Interviewer: What is the target?

Designer: A 3-hydroxyacyl-ACP dehydratase from Flavihumibacter, or possibly one domain of it. The site combines an exposed strand with a neighboring helix and loops. Every structure and binding effect here is a computational prediction, not a measurement.

Interviewer: The target sequence is MILTGDFFTMQTLDKGDGMVKAGLLWNAEHPIFKGHFPGQPVVPGVCMIQLIQETLEQALDKPVQLISSSQIKFLHVIDPHQFPATDLLIQYSVNAMGTYQVSSTLQLGNTTFLKMNAVFSA

The starting minibinder, our first template, is GRRRVEKTMALRLTPDGSYEAEVEVVNDKGERRRRTFTAPFDFDLSIEVDAVLRELRRLFYEQ

Co-folded model of the target and the binder:
């Protein structure tokens, strides 16, 4: 895991029946935020994609690789001081060829930060 | 009006192991600007995606 336990900690993880729910706590003092951006820390969008992959790997207990995403929506920036904790929902299914169709939402209450569809292979 | 743009990305793994990314900004009038690029398999360079999104949005509002 590259980001998990360093850029954020996973406070909770619940999984079952093609659904993964995770509570994430951002490490607002992480050095990435000094460069992204000075004076206004923002969680990088690609880091949100990477943490989705890492969370799915933990839930499946095996590595996966992102094959494609037809749409990743960047709906609201995350300042980790304003939003110290956020919730991740992953819904997935496995097709006959053993690939994972994944829909993910990163949100807190009524605020949605990111929505992503994706295909992962194991 | 002029407050929001929709910011999206599509990704596709290429045969050489890099990702082709298409980053797009769309305003509430349906006007869109997009940029396609290929990046290595390293997601640690996420600052470049955010910089591209920010530049595309700037082009809408500073012209």
């Amino acid at each position: 895991m590259i980001l998990t336990g360093d850029f954020f900690t996973m406070q909770t993880l619940d999984k079952g029946d093609g659904m993964v729910k995770a509570g994430l706590l951002w490490n607002a003092e992480h050095p990435i935020f000094k460069g992204h951006f000075p004076g206004q820390p923002v969680v990088p969008g690609v880091c949100m994609i990477q943490l989705i992959q890492e969370t799915l790997e933990q839930a499946l207990d095996k590595p996966v690789q992102l094959i494609s995403s037809s749409q990743i929506k960047f709906l609201h920036v995350i300042d980790p001081h304003q939003f110290p904790a956020t919730d991740l929902l992953i819904q997935y299914s496995v097709n006959a060829m053993g690939t994972y169709q994944v829909s993910s939402t990163l949100q807190l209450g009524n605020t949605t930060f990111l929505k992503m569809n994706a295909v992962f292979s194991a | 009006g002029r407050r929001r743009v929709e910011k999206t990305m599509a990704l596709r793994l290429t045969p050489d192991g890099s990702y082709e990314a298409e980053v797009e900004v769309v305003n509430d009038k349906g006007e869109r600007r997009r940029r396609t690029f290929t990046a290595p398999f390293d997601f640690d360079l996420s600052i470049e995606v955010d910089a591209v999104l920010r530049e595309l949005r700037r082009l809408f509002y500073e012209q």

How do they meet?

Designer: The binder's first strand makes backbone hydrogen bonds to target Ile67, Ser69, Ile72 and Phe74. Its helix lies against target His36, Phe37, Val46 and Phe74.

Interviewer: Is predicted binding better after Phe41Trp, or not?

Designer: Not better; about the same. In this binder loop, Phe41 has no steady contact, whereas tryptophan reaches target Met1, Val46, Ile49 and Leu66 and hydrogen-bonds to Gln50. The added contacts bring no clear gain, so the template stays.

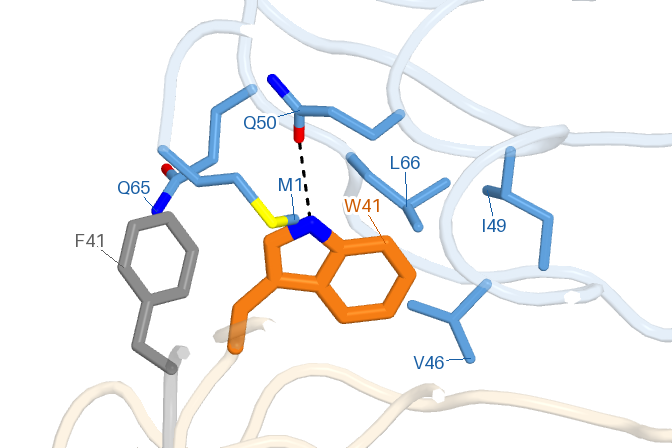
Phe41Trp, with the old side chain gray, the new one orange, and target residues including Met1, Val46 and Gln50 blue. These views use one predicted model apiece and draw its polar contacts as dashes; some don't hold up in repeat predictions, and the text doesn't count them.

Interviewer: Rank Ala10Leu against the template: which binds more strongly?

Designer: The template, by a wide predicted margin. Both side chains rest on target Ser70, so the contacts don't explain it. Perhaps this strand position suits only something small.

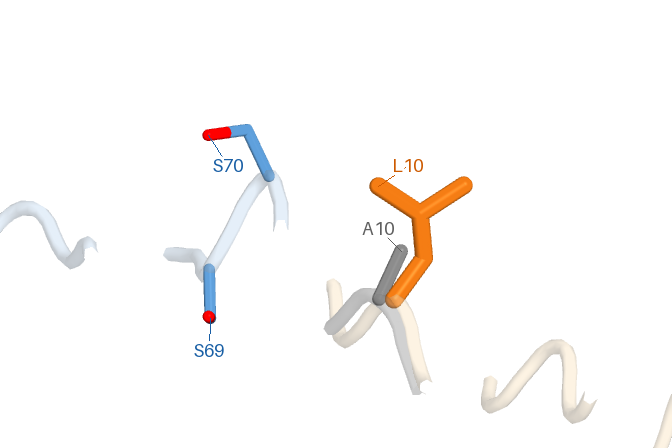
Ala10Leu beside target Ser69 and Ser70.

Interviewer: Does the Leu11Gly variant hold the target more tightly?

Designer: Seemingly not; it is predicted to be far worse, with no reliable placement. Binder Leu11 bonds to target Ser69 through its backbone and leans on Ile72. Glycine removes the side chain and probably makes the strand floppier.

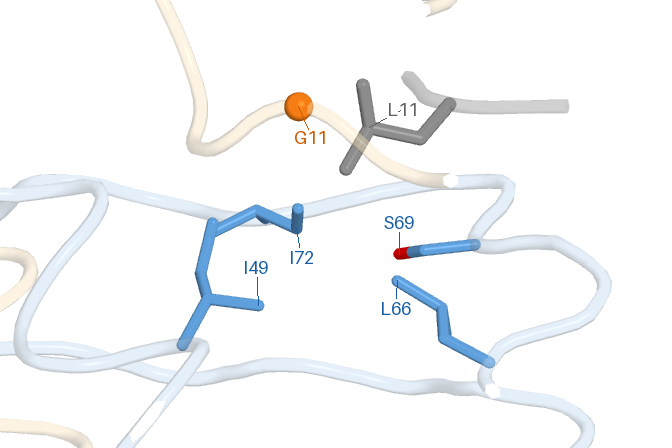
Leu11Gly, overlaid on the template's pose, near target Ser69 and Ile72.

Interviewer: Is binding better after Thr8Ile/Leu11Ile/Val49Ile?

Designer: No, it is computed to be much worse. The original residues touch target Lys73, Ile72 and Val46, respectively, while the variant finds no dependable pose. The changes look mild, and none can be singled out.

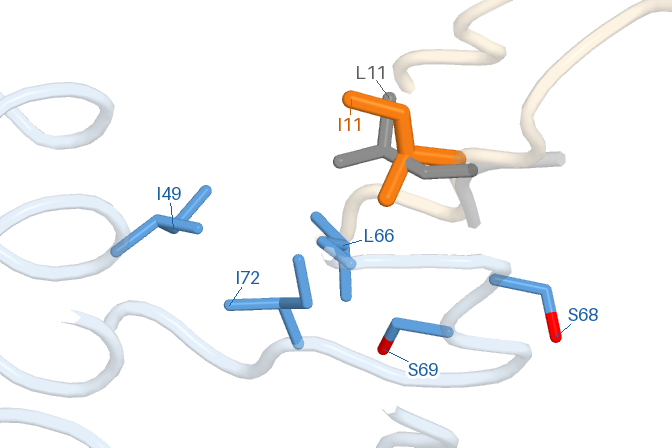
Leu11Ile near target Ile49, Leu66 and Ile72.

Interviewer: Which ranks higher, Val26Thr or the template?

Designer: The variant is predicted to bind more strongly. Neither residue, on the binder's second strand, steadily touches the target, so any benefit is presumably indirect. This becomes the template.

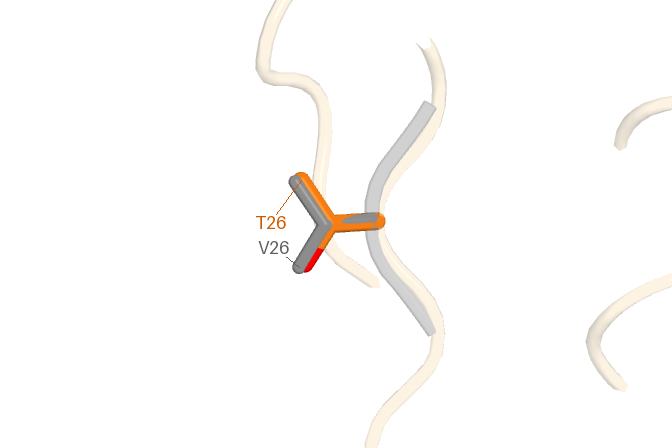
Val26Thr, with no target residue close enough to draw.

Interviewer: Does Asp42Val tighten the hold?

Designer: Seemingly not; the modelled grip loosens greatly. Binder Asp42 only grazes target Met1 and Val46. Valine reaches Ile49, but binder Phe41, which in this template lies against target Val46, Ile49 and Gln50, loses those contacts. The aspartate may help shape the loop.

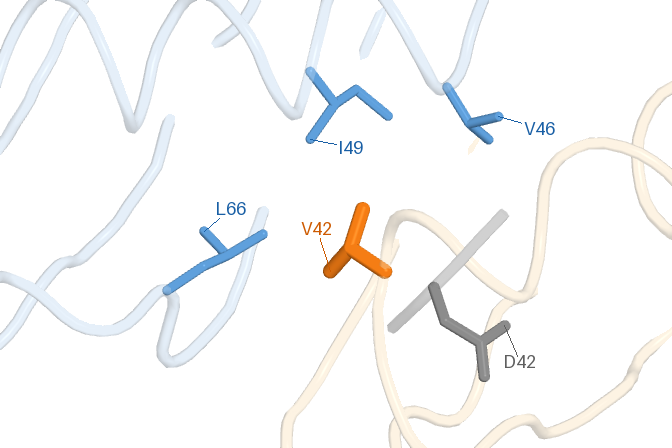
Asp42Val, with the old binder overlaid on the new pose, near target Val46, Ile49 and Leu66.

Interviewer: Is binding better after Arg12Glu/Phe41Trp/Ser46Ala, or not?

Designer: Better, the prediction says, and all three carry forward. Binder position 12 still just brushes target Ile67 and Ser68. Trp41 adds Leu66 and the hydrogen bond to Gln50, and Ala46 offers a nonpolar surface to target Val46. Binder Asp50 gains a bond to the target's Gly45 backbone, while binder Leu45 leaves Val46. Tryptophan alone was neutral earlier, so the credit belongs to the set.

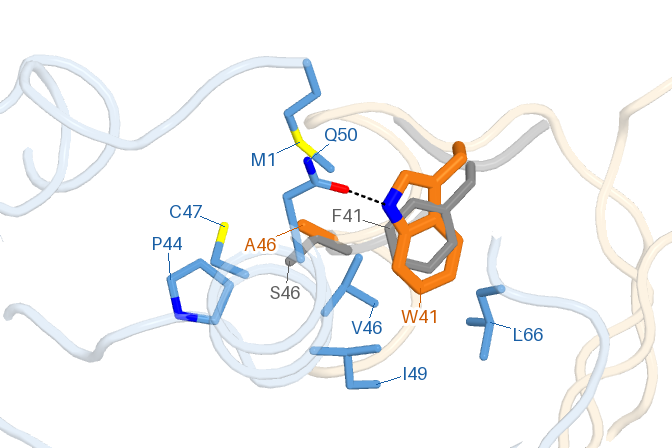
Phe41Trp and Ser46Ala among target Met1, Pro44, Val46, Gln50 and Leu66.

Interviewer: How does Asp28Asn rank against the new template?

Designer: Their predicted binding looks equivalent. The mutation removes a charge from a binder loop that has no steady target contact at this position. The template stands.

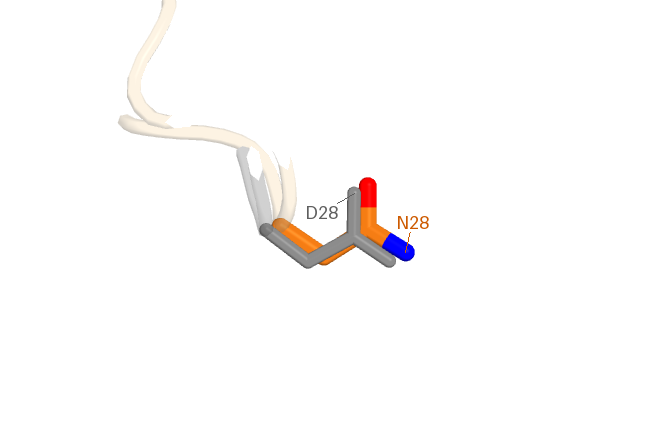
Asp28Asn, with no target residue within drawing range.

Interviewer: Does Lys7Phe/Ala10Ser/Phe43Leu hold on more tightly?

Designer: Seemingly not; its predicted grip loosens. Binder positions 7 and 10 keep their partners, target Phe74 and Ser70. Binder Phe43 nestles among target Met1, Leu3, Ile32 and Cys47, whereas the smaller leucine misses Leu3 and Cys47. The helix gains some contacts but loses others, including Asp50's bond to target Gly45. The cause can't be isolated here.

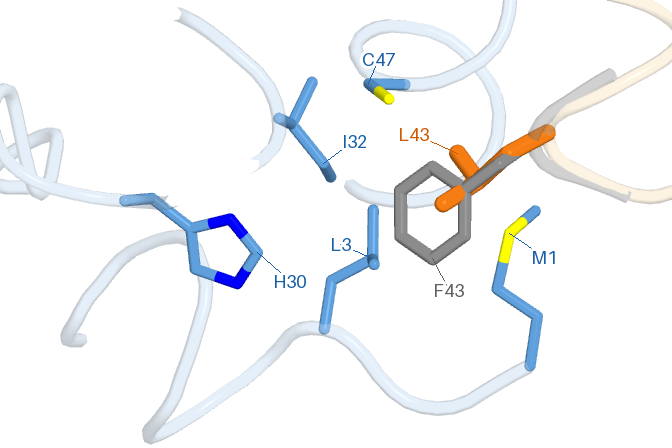
Phe43Leu among target Met1, Leu3, Ile32 and Cys47.

Interviewer: Is binding better with Lys7Phe alone?

Designer: No, it is predicted to be worse. The backbone bond and side-chain contact with target Phe74 survive, and the binder helix even gains target Ile32 and Pro44. Contacts don't explain the drop, but this mutation could account for the previous step.

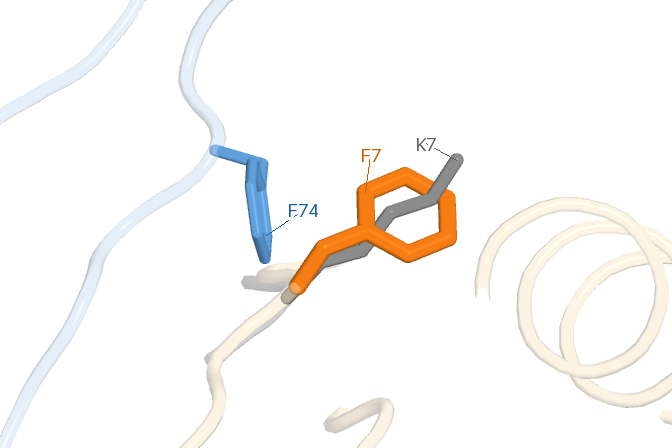
Lys7Phe beside target Phe74.

Interviewer: Rank Lys7Tyr/Leu11Thr/Leu53Phe against the template.

Designer: Neither leads in predicted binding, so the template stays. Tyr7 and Thr11 keep their backbone bonds but lose side-chain contact with target Phe74 and Ile72. Phe53 touches target Phe74 as leucine does, and binder Glu12 settles against target Ser68. Threonine favors strands, which may help explain why it is tolerated in this combination.

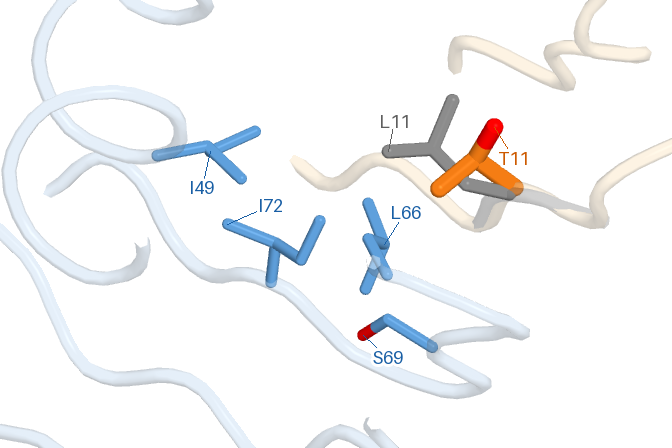
Leu11Thr near target Ser69 and Ile72.

Interviewer: Does Met9Arg/Leu53Phe/Arg54Lys grip more tightly?

Designer: Seemingly not; it is predicted to be far worse and cannot be placed with confidence. In the template, Met9 lies against target Ile72 and Phe74, Leu53 against Phe74, and Arg54 against target Phe37. Phe53 was just tolerated, so I suspect the charge replacing methionine in a hydrophobic spot, though that isn't isolated.

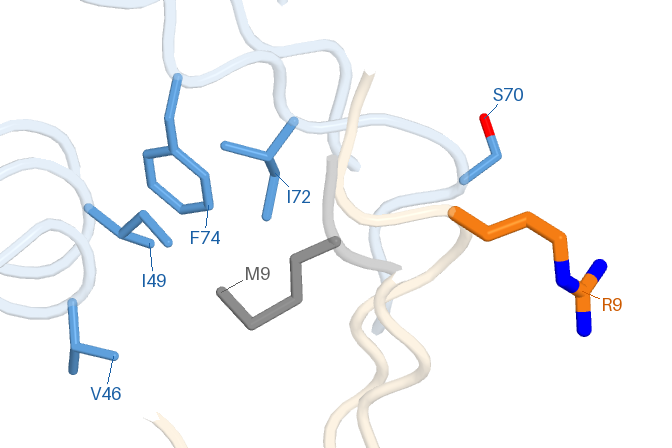
Met9Arg, overlaid on the template's pose, near target Ile72 and Phe74.

Interviewer: Is binding better after Phe43Leu/Ile47Glu/Arg54Glu, or not?

Designer: Not better; essentially unchanged in the prediction. Leu43 again misses target Leu3 and Cys47, Glu47 only skims His36 where isoleucine rests on it, and Glu54 lets go of target Phe37. These helix contacts may be dispensable, or the effects may cancel. The template stays.

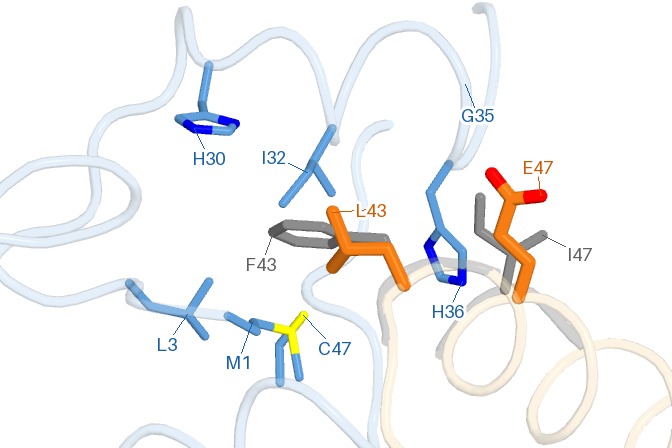
Phe43Leu and Ile47Glu near target Met1, Ile32 and His36.

Interviewer: Which binds more strongly, Thr8Ile/Leu11Arg/Asp50Glu or the template?

Designer: The template, by far, as computed; the variant has no trustworthy pose. Thr8 and Leu11 normally touch target Lys73 and Ile72, and Asp50 hydrogen-bonds to His36 and Gly45. A charge beside Ile72 or an overlong acid could hurt, and Thr8Ile also featured in an earlier large drop.

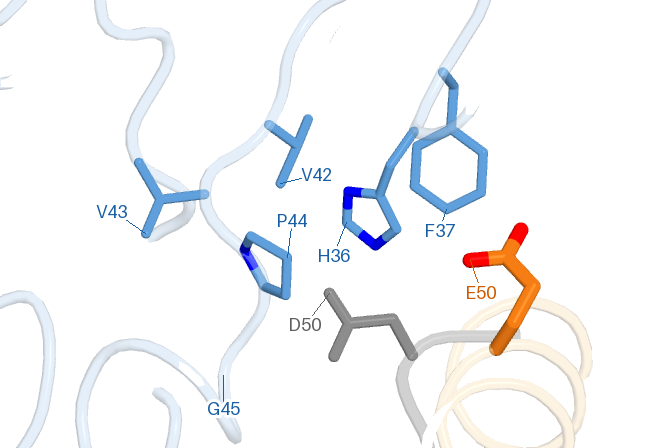
Asp50Glu, overlaid on the template's pose, near target His36, Pro44 and Gly45.

Interviewer: Does Glu20Asp hold on more tightly?

Designer: Seemingly not; its modelled grip stays similar. The shorter side chain keeps the charge on the binder's second strand, and neither version steadily meets the target. It isn't kept.

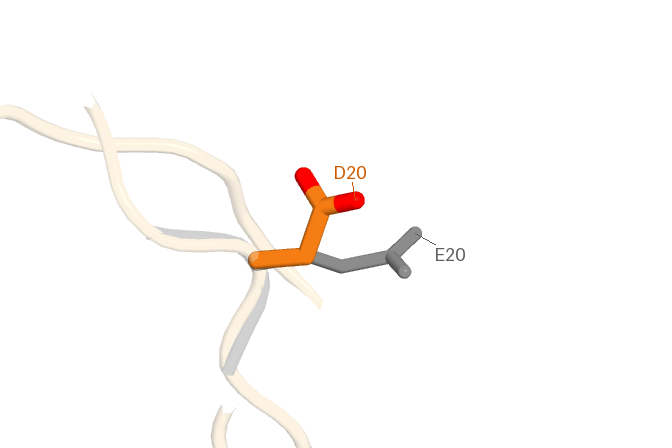
Glu20Asp, with no target residue near enough to show.

Interviewer: Is binding better after Leu11Met/Phe43Lys/Ala46Ser?

Designer: No, the prediction is far worse. Met11 keeps leucine's contacts and adds target Leu66, and Ser46 still touches target Val46. Lys43, however, abandons the hydrophobic patch except for a glancing contact with Ile32, and binder Trp41 loses target Met1. The lysine's charge is the likeliest cause.

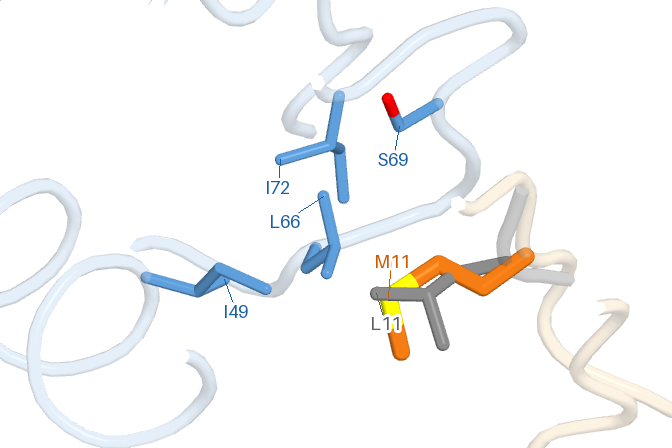
Leu11Met near target Leu66, Ser69 and Ile72.

Interviewer: Rank Ala10Leu/Ala46Trp/Arg54Pro against the template.

Designer: The template is predicted to bind much more strongly. Leu10 and Trp46 keep target Ser70 and Val46, but Pro54 loses target Phe37. The pose shifts, taking binder Trp41 and Phe43 off target Met1. Ala10Leu was already costly alone; tryptophan's bulk and a proline in the helix may add strain.

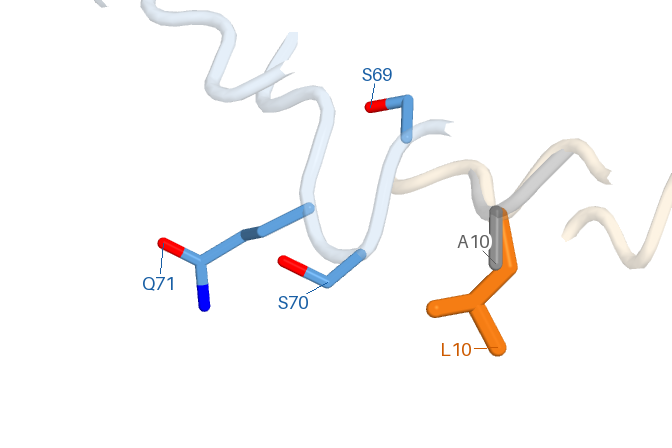
Ala10Leu beside target Ser69, Ser70 and Gln71.

Interviewer: Does Ala10Ser/Phe37Ile/Arg54Glu hold on more tightly?

Designer: Seemingly yes, in the prediction, and it becomes the template. Ser10 stays small against target Ser70. The binder's own position 37, on its third strand, has no steady target contact either way. Glu54 gives up target Phe37, while binder Asp50 gains target Pro44. The contacts don't reveal which mutation helps.

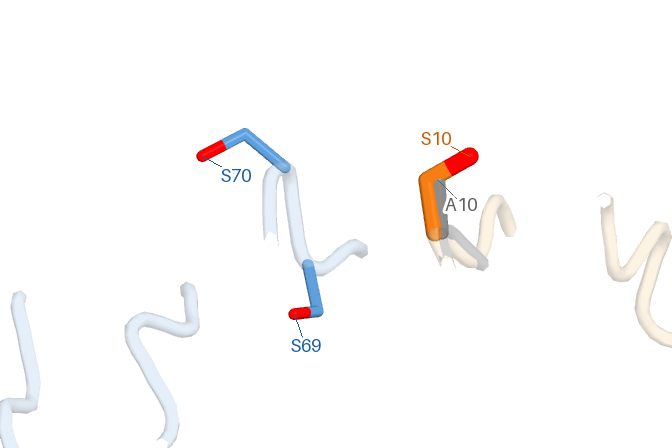
Ala10Ser beside target Ser69 and Ser70.

Interviewer: Is binding better after Lys7Phe/Phe43Leu/Ile47Arg, or not?

Designer: Not better; it is predicted to be worse. Phe7 keeps target Phe74, Leu43 loses Leu3 and Cys47, and Arg47 makes only faint contact with Ile32 and His36. Binder Ala46 also leaves target Pro44. Lys7Phe hurt by itself earlier, so it may suffice here.

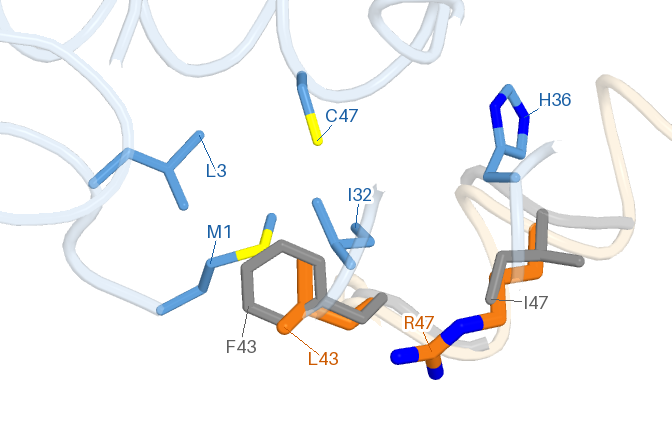
Phe43Leu and Ile47Arg near target Leu3, Ile32, His36 and Cys47.

Interviewer: Which design is best overall?

Designer: The one carrying Ala10Ser/Arg12Glu/Val26Thr/Phe37Ile/Phe41Trp/Ser46Ala/Arg54Glu. It is predicted to bind far better than the start, with a confidently modelled interface.

Its sequence is GRRRVEKTMSLELTPDGSYEAEVEVTNDKGERRRRTITAPWDFDLAIEVDAVLEELRRLFYEQ

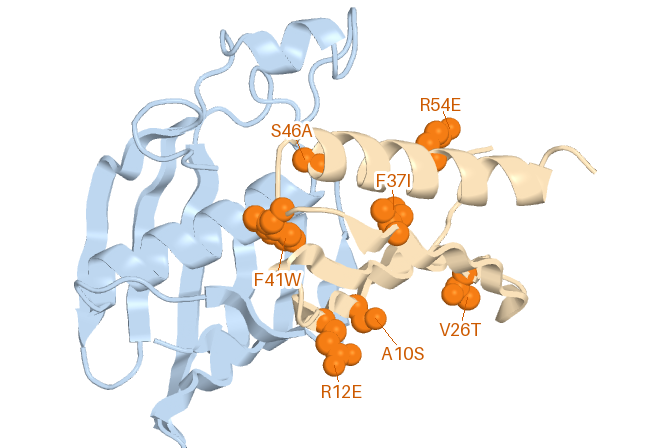
The final complex, with the target pale blue, the binder pale orange and the mutated side chains as orange spheres.

Interviewer: What does this target want from a binder?

Designer: The predictions favor a strand, binder positions 7 to 13, paired with the target's exposed strand, with Tyr19 bonding to the target's Leu66 backbone. They favor Lys7, a small residue at 10, and Met9 and Leu11 against target Ile72, although threonine at 11 passes in one combination.

Alongside, they favor an aromatic at binder 41 and a hydrophobic residue at 43 for the patch around target Met1, with Asp42 between them. The helix does well with a small residue at 46, Asp50 bonding to target His36 and Gly45, and a hydrophobic residue at 53 against target Phe74. The contact at 54 looks dispensable.

Avoid phenylalanine at 7, leucine at 10, glycine at 11 and valine at 42, each predicted to hurt alone. Positive charges at 9, 11 and 43 are suspect too, though they appear only in combinations.